Our target is dTDP-4-dehydrorhamnose 3,5-epimerase, an enzyme of rhamnose biosynthesis. The site is a patch of strands and neighboring loops, with hydrophobic side chains bordered by lysines.

Here is the target sequence: MGKVISKKIAVNGVLLTPLKIITVKGGNVLHGMKSTDPGYEGFGETYFSVVEPNAIKAWKRHHQMTLNLIVPIGAIRFVIYDGRQSSSSYQEFSEVTLSTDYYFRLTVPPMIWMGFQGVSKTNSMLLNVADIAHTSEEADRQERNEIKYDWELGK

We start from this helical minibinder of 76 residues: QELTPEERAEELTRAFFRQVIEEGLEDRPANELAERYIAFMREHGFAPGEEYVQMLLMYLEALREDREGFIEELRQ

Here is the predicted structure of the unmutated complex.
Amino acid sequence: MGKVISKKIAVNGVLLTPLKIITVKGGNVLHGMKSTDPGYEGFGETYFSVVEPNAIKAWKRHHQMTLNLIVPIGAIRFVIYDGRQSSSSYQEFSEVTLSTDYYFRLTVPPMIWMGFQGVSKTNSMLLNVADIAHTSEEADRQERNEIKYDWELGK
Amino acid sequence: QELTPEERAEELTRAFFRQVIEEGLEDRPANELAERYIAFMREHGFAPGEEYVQMLLMYLEALREDREGFIEELRQ
């Protein structure tokens, strides 16, 4: 019996959780997160980030923060790179585009590099529901070209 | 002789997609199909984890990329 599929997200520990959109008169309700959901590790802070069309923001890695990312407006392509030397998915890339047409929460555990790009014709918005609050010493950054990824092929 | 949990999950996943196609649901949003799939697996005794969400999404991608080839694979 042949295998039909392979793993959509190759980076170990990263989760995709389907979210509900409830149709109601006057405007739909878009679910975000419950404390009982997969990927919830506690609450530290939450923020919105606006991403302009085609804008690329890369690369950031958190040492302790678990990210829970939701895209309620527009469409954002997330790219995840596993730099953890002891991981079975070491040096693997994964990508997923989130929007209200593909409405999942993306959970990114600590020590994984992440970047993202706005891919709608208008501004996009993400929400991060993080388990800890930001501190300046908790995250690493690398320039876009220091992790090789072709942002034009992912379109 | 007895199916492993993985083999049984694959059979259930194939059955789920046969039903999706028969009911004309393949164009529904991926998150709605994922929630239907989670409910289906739970009904059949599985507590699906992240690997089953991944499986659903990869099957759905294959279906949307080549419907006729996907249907032919399901017949086997």

Every structure and outcome here is computed, so experiments might tell a different story.

At the outset, the binder's second helix lies against target P18, K20 and Y102 through F104. Its third helix meets target I5 through I9, L15 and L16, along with Y102 and F104. Mutations are always in the binder, and each variant is built on and compared with the best design so far, the incumbent.

We begin with A34G, and the predicted interaction with the target benefits. Alanine on the second helix rests against target P18 and F104, whereas glycine only grazes them. The binder shifts, giving up some contacts at its A30 and N31, while its E50 gains target T17, P38 and a backbone-to-backbone hydrogen bond with L16. Removing the methyl may let the helices settle differently. This becomes the incumbent.

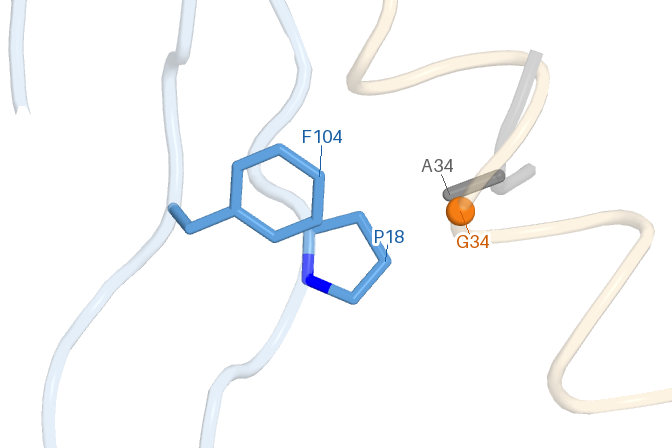
A34G beside target P18 and F104, with the old side chain gray, the new residue orange and target residues blue. These views use one predicted model apiece and draw its polar contacts as dashes; some don't hold up in repeat predictions, and the text doesn't count them.

For E50K/F70V, our model estimates sharply diminished binding. Binder E50 had touched target L15, L16, T17 and P38, while binder F70 had no stable partner there. The variant cannot be placed reliably, so I can't separate the charge reversal from the loss of the ring.

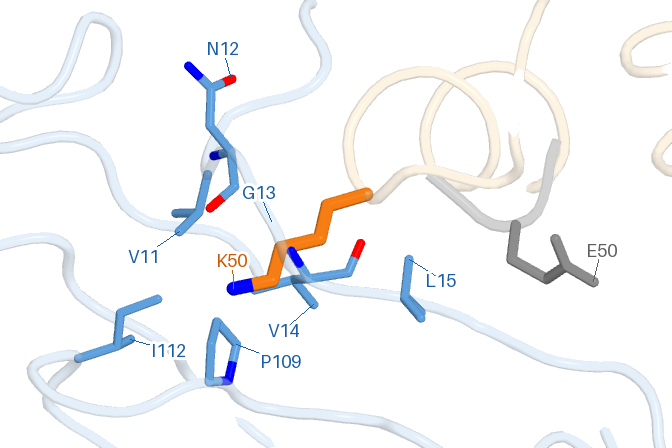
E50K overlaid on the incumbent's pose, near target V14, L15 and P109.

With F70Y, the variant seems to bind far less strongly in the model. Neither ring on the fourth helix holds onto the target, yet the binder moves, losing its E35 salt bridge to target K20 and its E50 contacts with target L16. Perhaps the hydroxyl disturbs the binder's own packing.

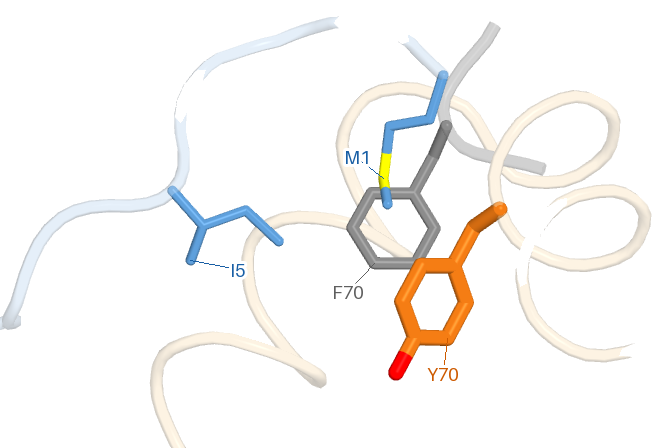
F70Y with target M1 and I5.

Here's my read on Y52D: probably a large loss in predicted affinity. This third-helix tyrosine makes no lasting target contact, and aspartate leaves the complex uncertain. Trading an aromatic ring for a charge could undermine the fold.

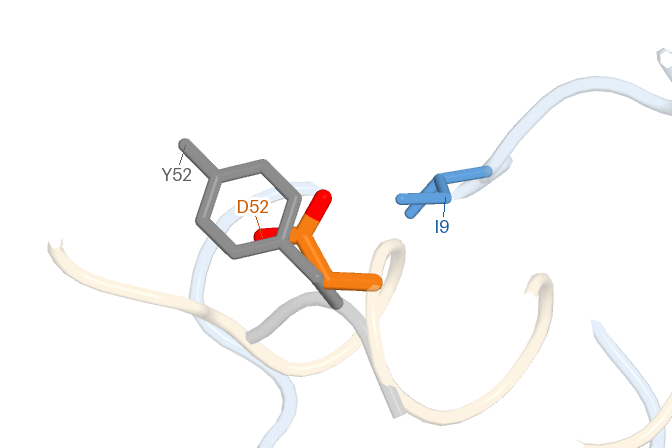
Y52D overlaid on the incumbent's pose, near target I9.

With Q54H/M58L, the modelled interaction benefits. On the third helix, histidine keeps glutamine's hydrogen bonds to target S94 and the E95 backbone, and adds packing against L16. Leucine gives up methionine's contact with target K7. A ring that both packs and hydrogen bonds may suit this spot, but the mutations arrive together, so neither gets sole credit. Both carry forward.

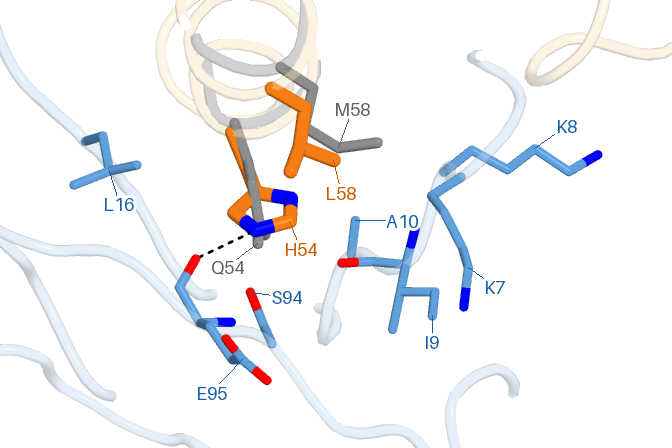
Q54H/M58L with target K7, L16, S94 and E95.

Our model estimates that E50V diminishes binding. Glutamate lies along target L15, L16, T17 and P38, while valine merely brushes that patch and loses the backbone bond to L16. A short, branched side chain may lack the necessary reach.

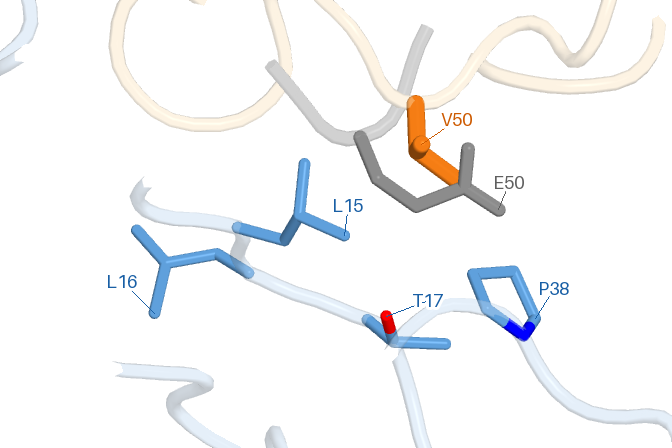
E50V with target L15, L16, T17 and P38.

The A30F/N31M variant is predicted to bind much less strongly than the incumbent. Alanine had rested on target Y102, and asparagine had hydrogen bonded to the target's L19 backbone. No dependable arrangement emerges afterward. Crowding by phenylalanine, loss of the amide, or both could be responsible.

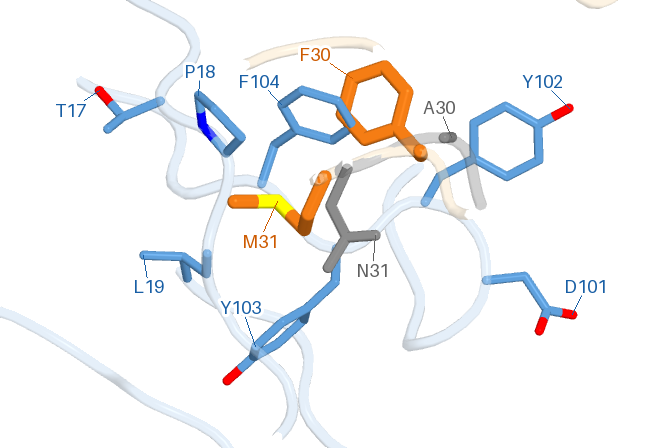
A30F/N31M overlaid on the incumbent's pose, near target L19, Y102 and Y103.

My read on V53Y is a probable steep drop in computed affinity. Valine on the third helix nestles against target L16 and F104; with tyrosine, the model cannot settle on a placement. I suspect this hydrophobic space is too tight for the ring.

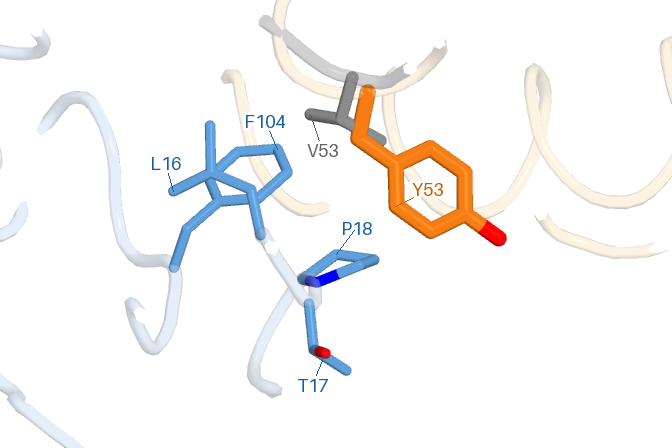
V53Y with target L16 and F104.

With N31L/Y59W, the predicted interaction suffers badly. Leucine's side chain cannot reproduce asparagine's hydrogen bond to target L19, and tryptophan enlarges a ring that lay against target I5. The resulting complex is too uncertain to show which matters.

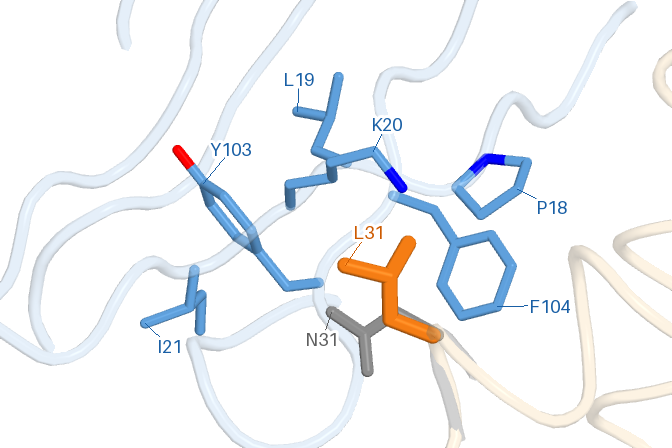
N31L overlaid on the incumbent's pose, near target P18, L19 and Y103.

For E50T, our model estimates weaker binding. Threonine keeps none of glutamate's steady contacts with the target strand around L16 or with P38. It is shaped much like valine, so adding polarity apparently doesn't make up for that shape.

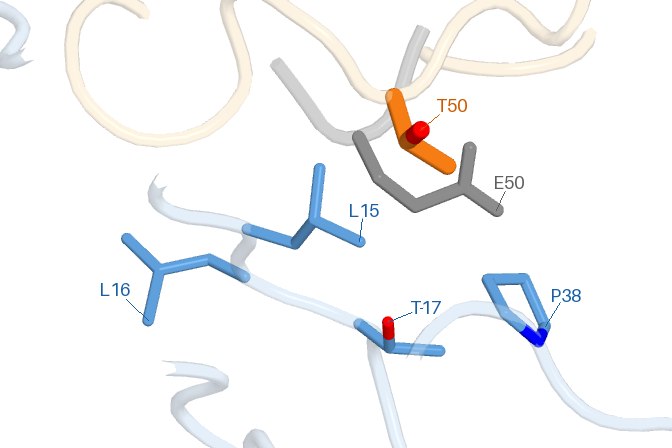
E50T with target L15, L16, T17 and P38.

In the model, E35Q seems to bind far less strongly than the incumbent. Glutamine on the second helix still touches target P18 and K20, but the salt bridge to K20 disappears and the binder shifts. Since the two side chains are nearly the same size, charge is the likely explanation.

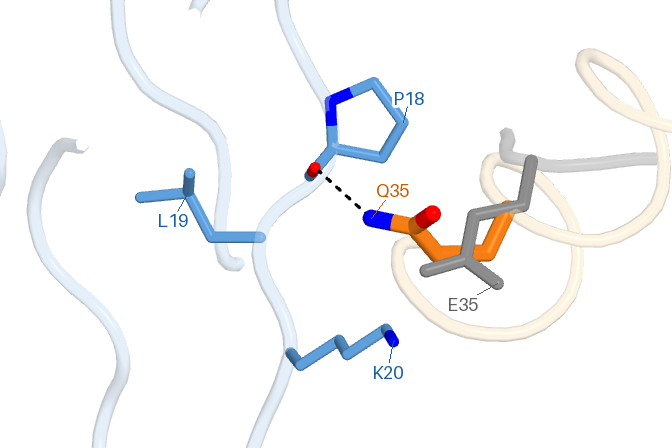
E35Q with target P18, L19 and K20.

Here's my read on P48S/M55I: probably a gain in predicted affinity. Neither original residue has a steady target contact in the incumbent. Serine, in the loop before the third helix, now skims target L15, while isoleucine stays unengaged. Elsewhere, binder R64 gains a hydrogen bond to target Y102. The effect may be indirect, and I can't assign it to either mutation. Both join the incumbent.

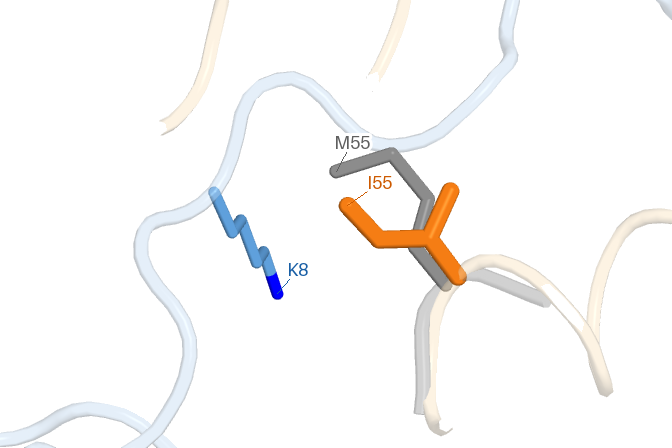
M55I with target K8.

With E50N/Q76W, the computed interaction suffers greatly. Asparagine retains target L15 and the backbone bond to L16, and hydrogen bonds to T17, but loses glutamate's packing on L16, T17 and P38. The binder's terminal residue has no steady contact either way. The backbone bond alone may be insufficient, though tryptophan could share the blame.

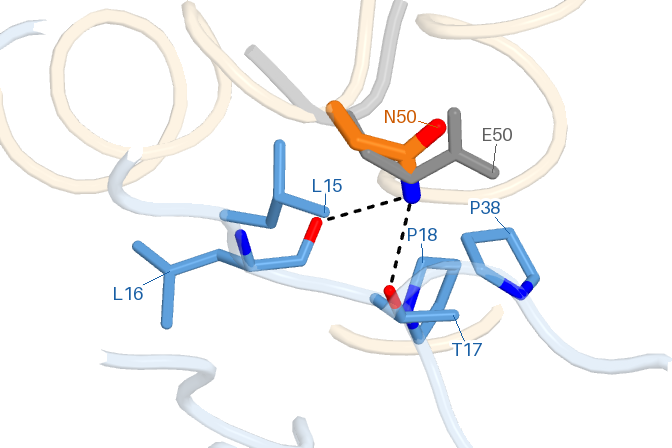
E50N with target L15, L16, T17 and P38.

Our model estimates that E50L/E51D diminishes binding. Of glutamate's target partners, leucine keeps only P38, and the shorter aspartate at binder position 51 lets go of target L15. Binder Y59 picks up target V4, but binder R64 loses target Y102. Either mutation could be loosening the hold on the strand.

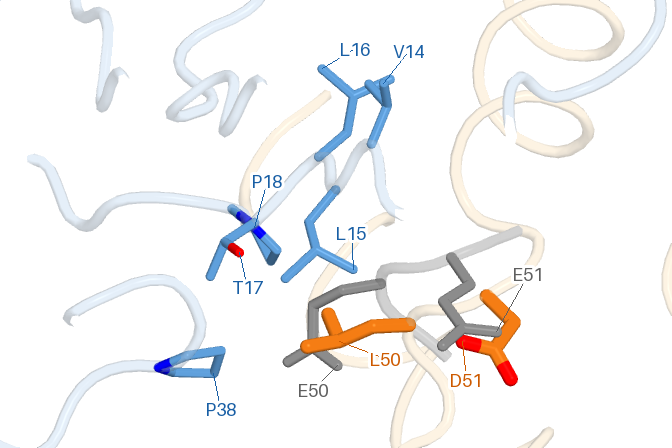
E50L/E51D with target L15, L16 and P38.

The I38R/L57I variant is expected to bind less strongly than the incumbent. Arginine preserves the contact with target P18, and the new isoleucine extends from target F104 to V96 and Y102. However, binder E35 loses its salt bridge and binder R64 its hydrogen bond. Extra packing apparently doesn't repay those polar losses.

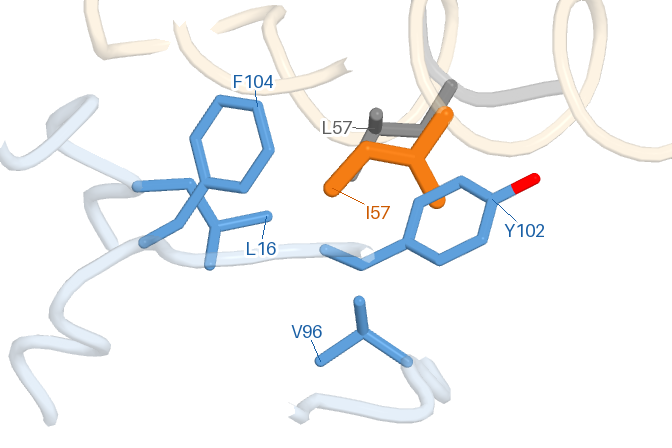
L57I with target V96, Y102 and F104.

I read A30G/Y59F as a probable large loss in modelled affinity. Glycine exchanges alanine's packing on target Y102 for a backbone hydrogen bond with D101, while phenylalanine still meets target I5. These contacts don't readily explain so large a drop, although glycine can destabilize a helix.

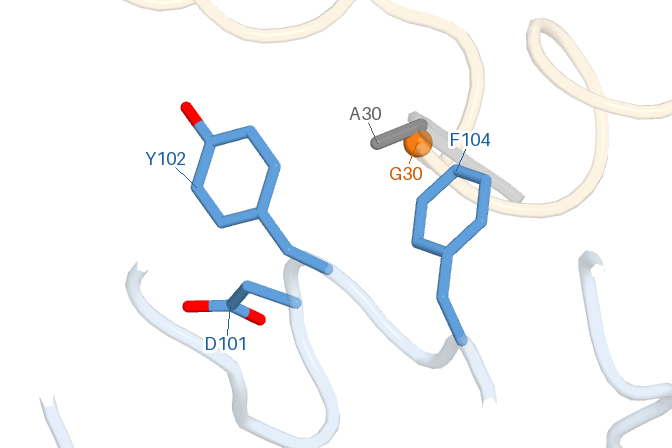
A30G with target D101, Y102 and F104.

With G34E/E35Q, the predicted interaction suffers severely. Glutamate adds bulk and charge where glycine sat close to target P18 and F104, and glutamine removes the charge that paired with target K20. No reliable complex results. E35Q was already very costly alone, so the share of G34E is unknown.

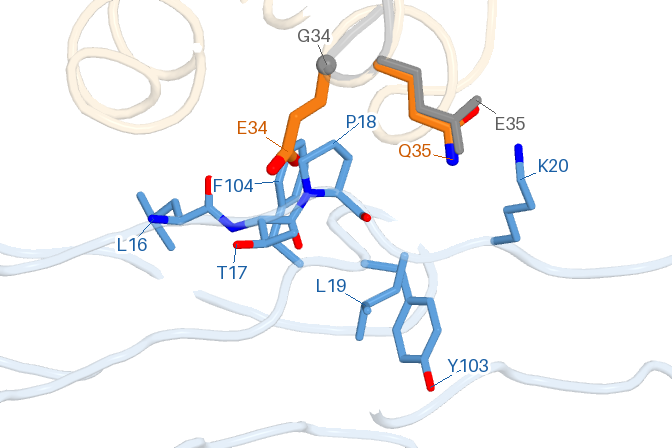
G34E/E35Q overlaid on the incumbent's pose, near target P18, K20 and F104.

For E50Y, our model estimates greatly diminished binding. Tyrosine reaches target T17 and P38 but abandons L15 and L16, including the backbone bond. Binder E51 and R64 also lose their partners. The rigid ring may keep the binder from seating against the strand.

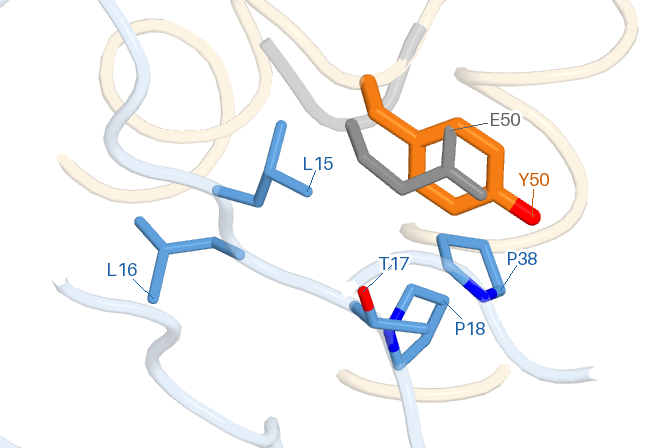
E50Y with target L15, L16, T17 and P38.

The E50L/A62W variant seems, by prediction, to bind less strongly than the incumbent. Leucine holds target T17 and P38 but loses L15 and L16, and tryptophan drops alanine's faint contact with target M1. The binder shifts, bringing its H54 onto target I9 while its E51 and R64 disengage. This resembles the earlier leucine variant, though neither tests leucine alone.

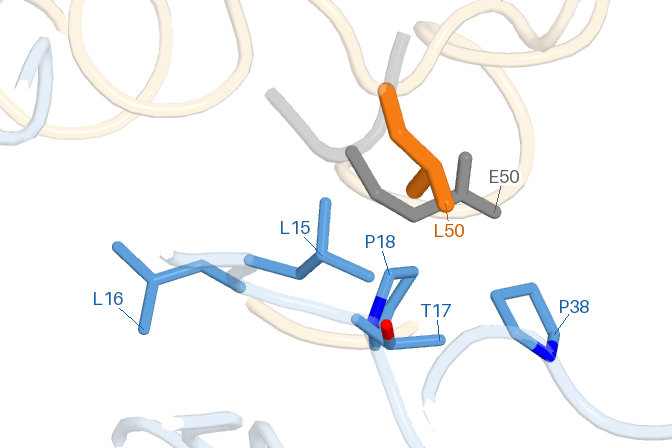
E50L with target L15, L16, T17 and P38.

The best design overall therefore carries A34G/P48S/Q54H/M55I/M58L. It is predicted to bind far better than the starting design, with a confidently modelled interface.

Here is its sequence: QELTPEERAEELTRAFFRQVIEEGLEDRPANELGERYIAFMREHGFASGEEYVHILLLYLEALREDREGFIEELRQ

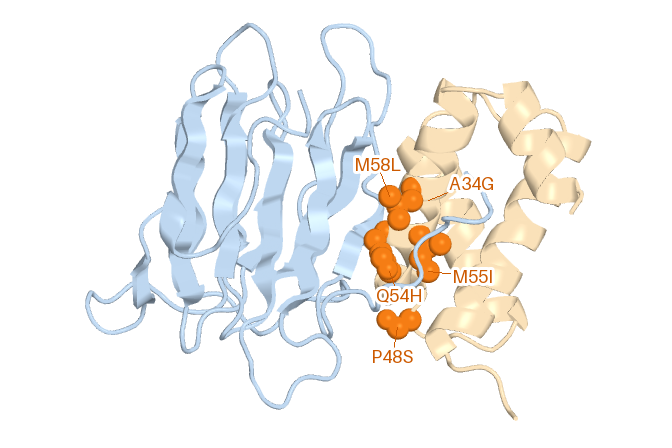
The whole final complex, with the target pale blue, the binder pale orange and side chains that differ from the start as orange spheres.

So what does this target want? On the binder's second helix, the predictions favor glycine at 34 and a negative charge at 35, facing target K20. They also support keeping binder A30 against target Y102, N31 bonded to the target's L19 backbone and I38 on target P18, although those positions change only in paired mutations.

On the third helix, they favor glutamate at 50, which spans target L15 through T17 and P38 while its backbone bonds to L16. Compact hydrophobic residues, binder V53 and L57, cover target F104. Around them, binder E51 meets target L15, H54 now rests on target A10, Y59 lies on target I5, and R64 hydrogen bonds to target Y102.

The predictions argue against replacing binder E50, neutralizing E35 or putting a large ring at 53. They also favor keeping binder Y52 and F70, where a mutation can be very costly even without a steady contact to the target.